# Reading a Helical Binder Against a TerB Family Protein

The target is a TerB family tellurite resistance protein from a Bacteroidota bacterium; the sequence may be one domain of it. The binder is a 71-residue minibinder built mainly from two helices. Every structure and every binding outcome described here is computed; none has been measured.

Target sequence: MEQKDYILREVEKIGVMLQYLLGKMMPAKSVEEKKDISEEINNELFENIGYDIRSLLKIQKKEFNEIFKYNKGFNLENIELLAELLYKISQKKLNNSKEILQKSLELYEFVNKAGKTFSFDREKQIDKIKNEL

Starting design: DEEDLEELEERLDDVLRFLAKQRRLRRIWERRGASPEDLAFIERIYRFAKKNERRLRRLIRRAKAALEEEQ

In the starting model, the binder lies across helices and a loop of the target. Helix 1 runs from Asp4 and Glu7, near the target's Pro27 and Lys29, through Phe18 on the target's Val16, Gln19 and Tyr20, to Trp29 on its Arg9, Glu12 and Lys13. Helix 2 brings Asp38 to the target's Arg9 and Lys13, lays Phe41, Ile42, Ile45 and Phe48 along its Val16 and Tyr20, and ends with Arg55 and Leu56 at its Met26. Asn52 hydrogen-bonds to the backbone of the target's Gly23.

Each variant below is compared with the running best, which at first is this starting design.

## 1. L8V/W29F

Both substitutions are in helix 1. Leu8 rests on the target's Pro27. Trp29 covers the target's Arg9, Glu12 and Lys13, and hydrogen-bonds to Glu12.

With L8V/W29F, this binder is predicted to bind the target far more loosely, so the running best stands. The model settles on no reliable pose, so there are no new contacts to read. Phenylalanine is smaller than tryptophan and cannot hydrogen-bond through its side chain, which may contribute.

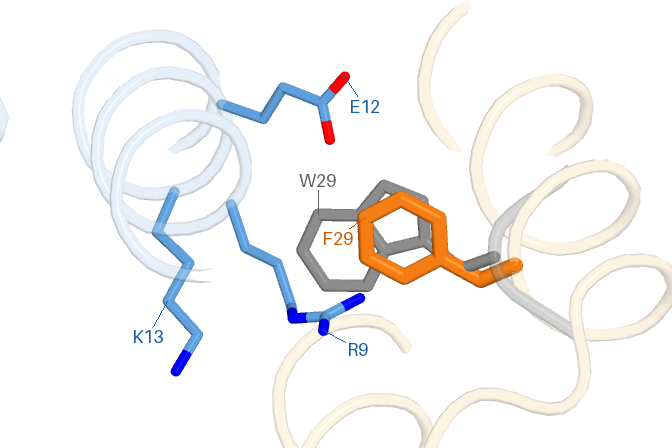
Close-up of W29F laid onto the earlier design's pose, with the old side chain in gray, the new one in orange and the target's Arg9, Glu12 and Lys13 in blue. Throughout, dashed lines are the polar contacts of just the one model drawn; some don't hold up in repeat predictions, and the text doesn't count them.

## 2. K21Y/Q22Y

These neighbors sit midway along helix 1. Lys21 only grazes the target's Gln19, while Gln22 lies against its Val16.

K21Y/Q22Y in the binder is expected to lower affinity for the target, and the running best is kept. Again the predicted placement is too uncertain to interpret. Two bulky rings side by side may be hard to fit where slimmer side chains sat before.

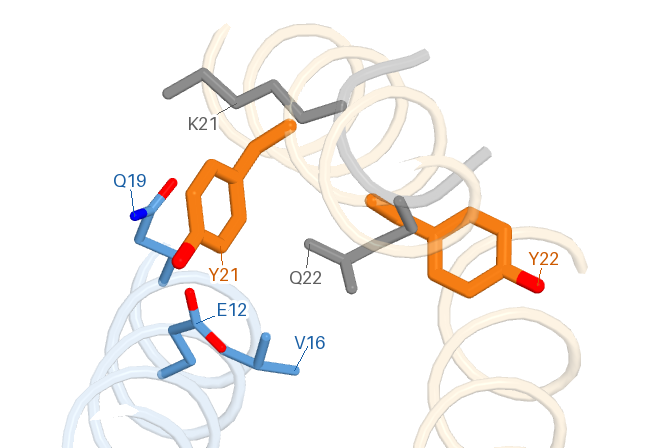
Close-up of K21Y/Q22Y beside the target's Glu12, Val16 and Gln19.

## 3. E7W/L25A

Glu7, near the start of helix 1, touches the target's Pro27. Leu25, further along the same helix, makes light contact with the target's Glu12 and Val16.

If E7W/L25A is applied to the binder, binding is predicted to go down sharply. The running best does not change. No dependable pose emerges, and the two effects cannot be separated. One possibility is that alanine, being smaller, gives up some of leucine's nonpolar surface.

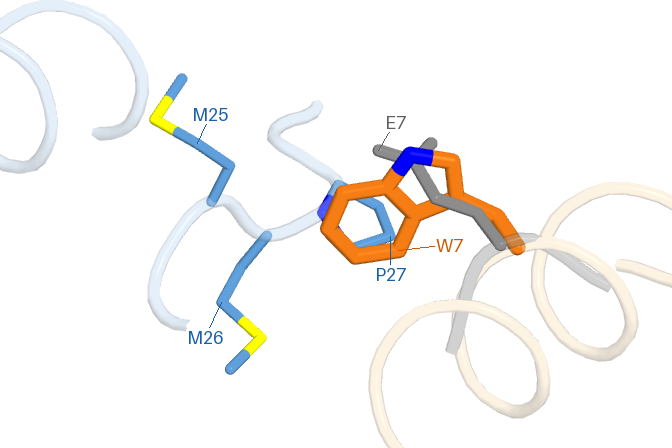
Close-up of E7W laid onto the earlier design's pose, near the target's Met25, Met26 and Pro27.

## 4. F18H/W29Y

Phe18 sits against the target's Val16, Gln19 and Tyr20. Trp29 is again the residue over the target's Arg9, Glu12 and Lys13.

F18H/W29Y is predicted to make this binder hold the target far more loosely, and the running best carries on. The model offers no trustworthy interface for it. Histidine is more polar than phenylalanine and tyrosine is smaller than tryptophan, so either change could plausibly hurt.

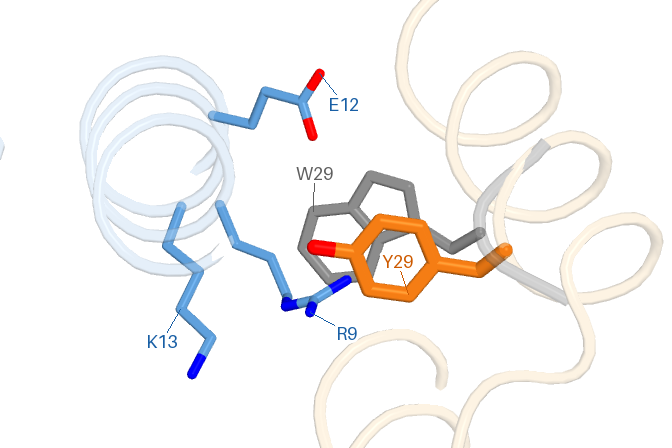
Close-up of W29Y laid onto the earlier design's pose, with the target's Arg9, Glu12 and Lys13.

## 5. F18W/A49F

Phe18 changes again, this time to a larger aromatic. Ala49, in helix 2, makes only slight contact with the target's Tyr20.

F18W/A49F in the binder is expected to lower affinity for the target, leaving the running best in place. The pose is not reliable enough to show where the new rings go. Both substitutions add bulk, so crowding is a reasonable guess.

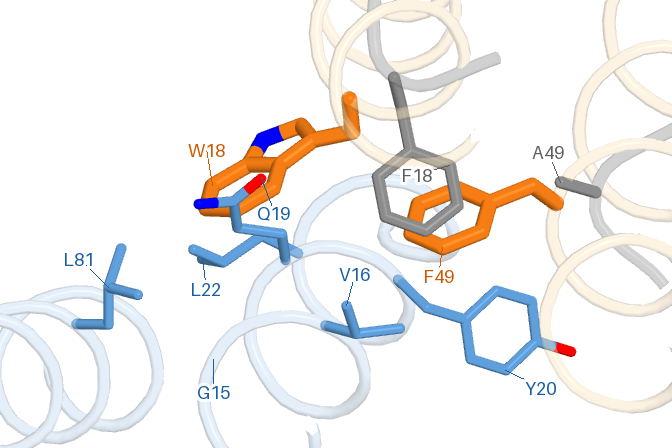
Close-up of F18W/A49F laid onto the earlier design's pose, near the target's Gly15, Val16, Gln19, Tyr20, Leu22 and Leu81.

## 6. D4E/R32E

Asp4 touches the target's Pro27 and forms a salt bridge with its Lys29. Arg32, at the far end of helix 1, pairs with the target's Glu12.

If D4E/R32E is applied to the binder, binding is predicted to stay about flat, and the running best is retained. Glu4 keeps the salt bridge to the target's Lys29. Glu32 switches partners and pairs with the target's Arg9. With acidic and basic target residues close together, either charge at position 32 can apparently find a mate.

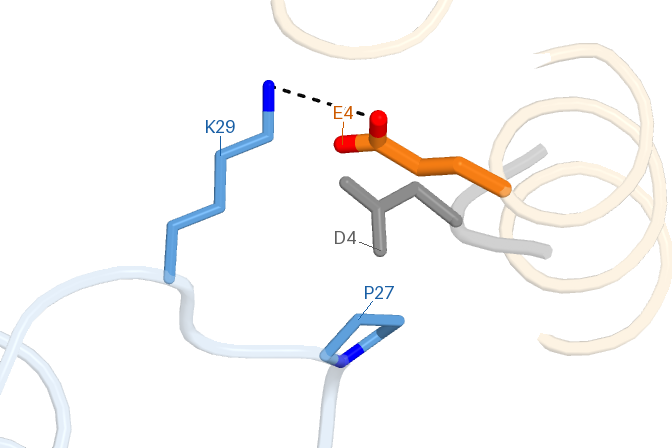
Close-up of D4E with the target's Pro27 and Lys29.

## 7. R11K/F48L

Arg11, in helix 1, lies near the target's Lys88, which has the same charge. Phe48, in helix 2, rests on the target's Tyr20.

With R11K/F48L, this binder is predicted to bind the target much more tightly, and the variant becomes the running best. Lys11 now hydrogen-bonds to the backbone of the target's Met25 and touches Met26, while Leu48 still covers Tyr20. Elsewhere, Asn52 reaches the target's Lys24 and Arg55 pairs with its Glu33. The added polar contacts may help, but the two substitutions share the credit.

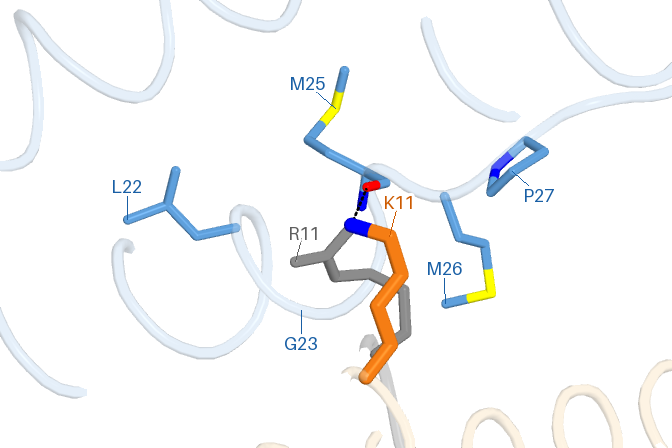
Close-up of R11K near the target's Leu22, Gly23, Met25, Met26 and Pro27.

## 8. I28R/I45F

Ile28, in helix 1, has no steady contact with the target. Ile45, in helix 2, sits on the target's Val16 and Tyr20.

I28R/I45F in the binder is expected to raise affinity for the target, and it becomes the new running best. Arg28 forms a salt bridge with the target's Glu12. Phe45 keeps the old contacts and adds Met17 and Glu44. Arg32 now pairs with the target's Asp5, and Phe41 touches its Asn48. New charge pairing and a larger nonpolar surface both fit the gain; neither is isolated.

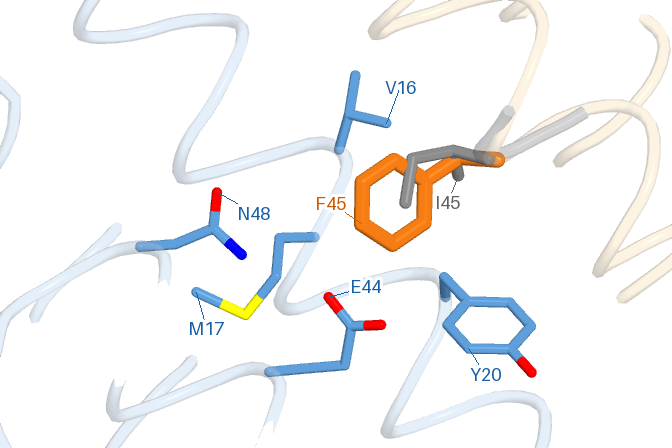
Close-up of I45F among the target's Val16, Met17, Tyr20, Glu44 and Asn48.

## 9. F45G/A49G

Both positions are in helix 2. Phe45 covers the target's Val16, Met17, Tyr20 and Glu44, and Ala49 lightly meets Tyr20.

If F45G/A49G is applied to the binder, binding is predicted to go down steeply, so the running best holds. Neither glycine keeps a steady contact with the target, and Phe41 loses its touch on the target's Asn48. The likely reason is simple: glycine has no side chain to replace the lost ring.

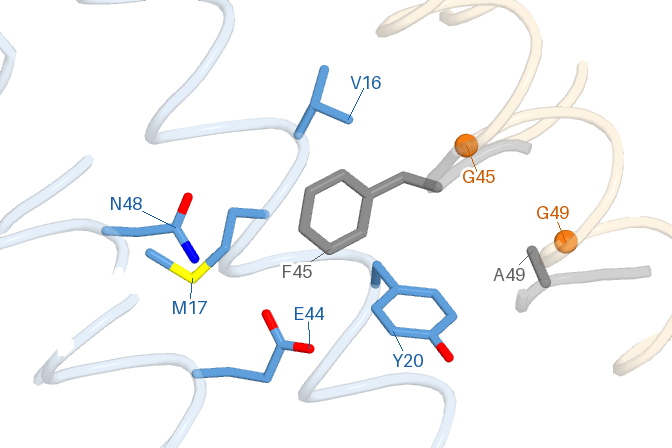
Close-up of F45G/A49G near the target's Val16, Met17, Tyr20, Glu44 and Asn48.

## 10. G33R/L48V

Gly33 is in the loop between the helices and has no steady contact with the target. Leu48 rests on the target's Tyr20.

G33R/L48V is predicted to make this binder grip the target far more loosely, and the running best is unchanged. Arg33 finds no steady partner. Val48 still meets Tyr20, but Phe45 loses the target's Glu44 and Asn52 loses its hydrogen bond to the backbone of Gly23. Valine's smaller side chain may support the surroundings less well, though G33R could also be to blame.

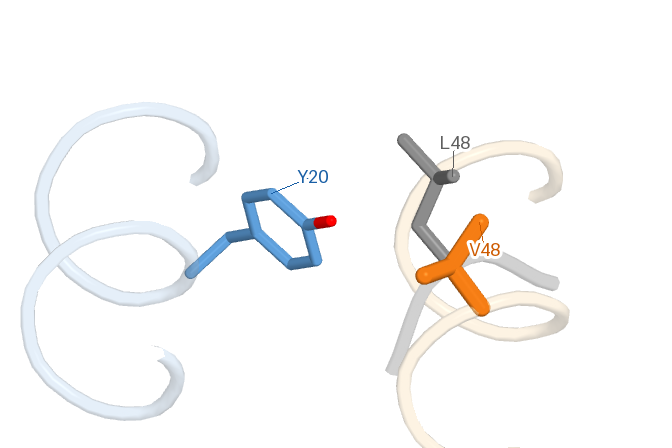
Close-up of L48V against the target's Tyr20.

## 11. A34V/L59V

Ala34, in the loop, lies against the target's Arg9. Leu59, late in helix 2, has no steady contact with the target.

A34V/L59V in the binder is expected to lower affinity for the target by a large margin, so the running best stays. No credible pose is available. The earlier contacts do not explain so large a drop; extra bulk at position 34, close to Arg9, is only a possibility.

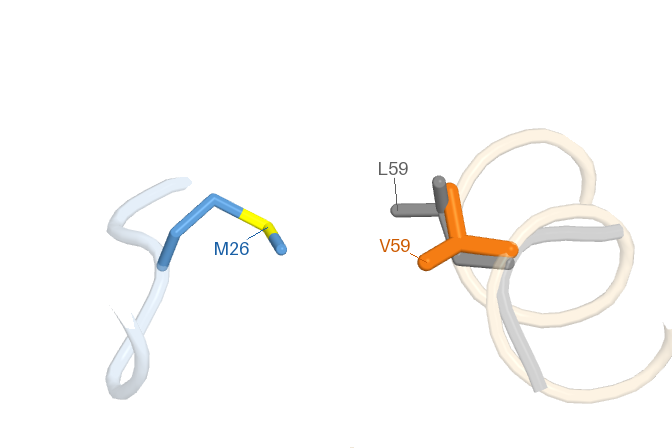
Close-up of L59V laid onto the earlier design's pose, near the target's Met26.

## 12. R28H/L48H

Arg28 forms a salt bridge with the target's Glu12, and Leu48 covers its Tyr20.

If R28H/L48H is applied to the binder, binding is predicted to go down heavily. The running best remains. His28 has no steady contact, so the salt bridge is gone. His48 still touches Tyr20, but Ala34 loses the target's Arg9 and Asn52 loses the backbone of its Gly23. Losing a firm positive charge opposite Glu12 probably matters, as may the more polar side chain at 48.

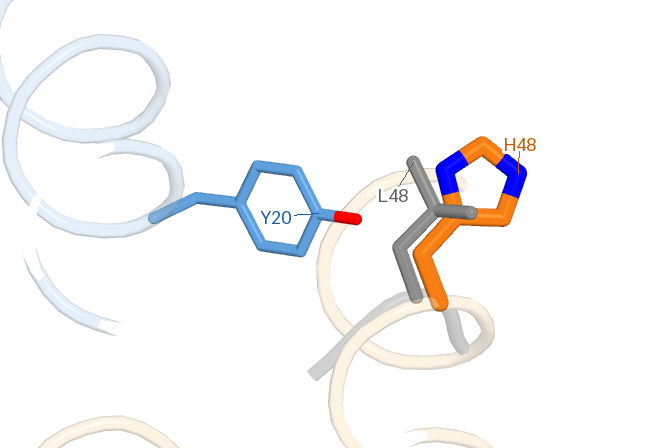
Close-up of L48H against the target's Tyr20.

## 13. I42L/L67I

Both substitutions are in helix 2. In the running best, neither Ile42 nor Leu67 has a steady contact with the target.

With I42L/L67I, this binder is predicted to bind the target more tightly, and the variant becomes the running best. Leu42 just grazes the target's Val16, while Ile67 still has no steady contact. These small changes do not account for the gain.

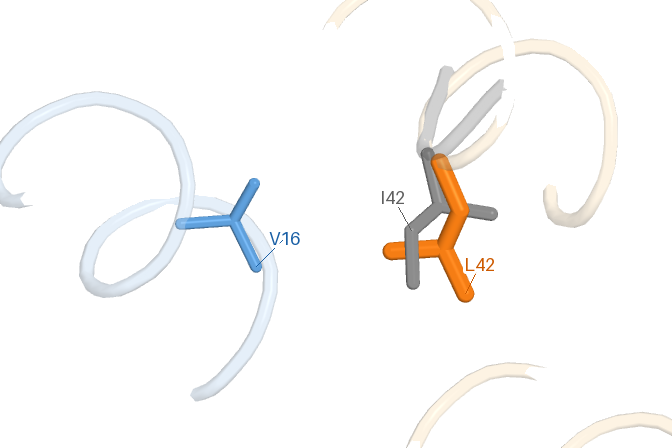
Close-up of I42L near the target's Val16.

## 14. V15F/L59E

Val15, in helix 1, brushes the target's Gly23. Leu59, in helix 2, lightly meets its Met26.

V15F/L59E in the binder is expected to lower affinity for the target, and the running best is kept. Phe15 gains contact with the target's Tyr20 and Gly23, but Asn52 loses its hydrogen bond to the backbone of Gly23. Glu59 sits near the target's Glu33, where like charges should repel, a plausible part of the cost.

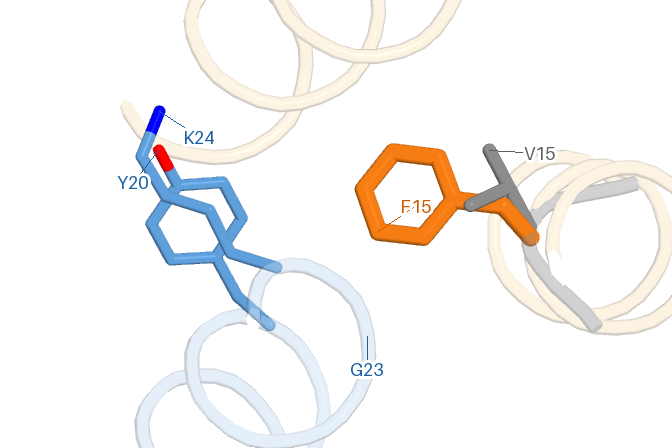
Close-up of V15F near the target's Tyr20, Gly23 and Lys24.

## 15. W29D/L59E

Trp29 still spans the target's Arg9, Glu12 and Lys13, with a hydrogen bond to Glu12. Leu59 still lightly meets Met26.

If W29D/L59E is applied to the binder, binding is predicted to go down dramatically, and the running best survives. Asp29 lies near the target's Glu12, an acid beside an acid. Glu59 barely meets Met26. Leu42 settles more fully on the target's Val16, but Arg32 loses Asp5, Ala34 loses Arg9, and Asp38 no longer rests on Lys13. Losing the large ring while adding repulsion likely contributes.

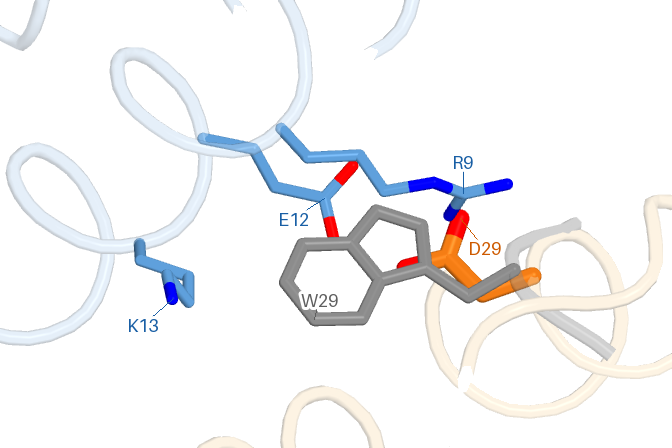
Close-up of W29D with the target's Arg9, Glu12 and Lys13.

## 16. F45Y/R55D

Phe45 covers the target's Val16, Met17, Tyr20 and Glu44. Arg55, further along helix 2, forms a salt bridge with the target's Glu33.

F45Y/R55D is predicted to leave this binder holding the target about as well as the running best, which is therefore retained. Tyr45 keeps all of Phe45's contacts and adds hydrogen bonds to the target's Glu44 and Asn48. Asp55 has no steady contact. The new hydrogen bonds may offset the lost salt bridge, but the pair does not settle it.

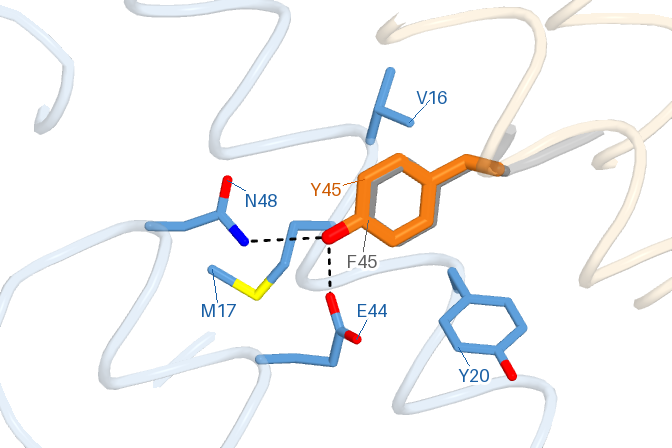
Close-up of F45Y among the target's Val16, Met17, Tyr20, Glu44 and Asn48.

## The final design

The overall best is the I42L/L67I variant, which also carries R11K, F48L, I28R and I45F. It is predicted to bind far more tightly than the starting design, through a confidently modelled interface.

Final design: DEEDLEELEEKLDDVLRFLAKQRRLRRRWERRGASPEDLAFLERFYRLAKKNERRLRRLIRRAKAAIEEEQ

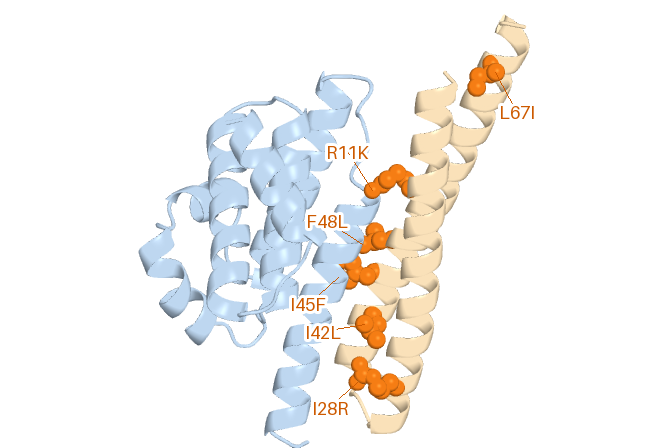
The whole final complex, with the target in pale blue, the binder in pale orange and the side chains that differ from the start shown as orange spheres.

## What this target wants from a binder

The predictions favor a nonpolar center with charged and polar contacts around it. Phe18, Phe45 and Leu48 meet the target's Val16 and Tyr20 region. Position 45 suits a large aromatic: phenylalanine and tyrosine both fare well, while glycine coincides with a collapse. Position 48 seems to prefer leucine, since valine and histidine both appear in much weaker variants. At 18, neither histidine nor tryptophan improves on phenylalanine, though each arrived with a partner.

Trp29 looks like the residue to protect. Phenylalanine, tyrosine and aspartate there all accompany large predicted losses, though never alone.

Around the center, charge should match the local partner: Asp4 for the target's Lys29, Asp38 for its Arg9 and Lys13, Arg28 for its Glu12. Position 32 tolerated either charge early on, and the salt bridge at 55 may be dispensable when Tyr45 is present. Lys11 and Asn52 add hydrogen bonds to the target's backbone near its loop.

The predictions advise against shrinking the central side chains, adding bulk at 21, 22 or 49, and placing an acid at 59 near the target's Glu33. Because every variant paired two substitutions, these remain leads to test one at a time.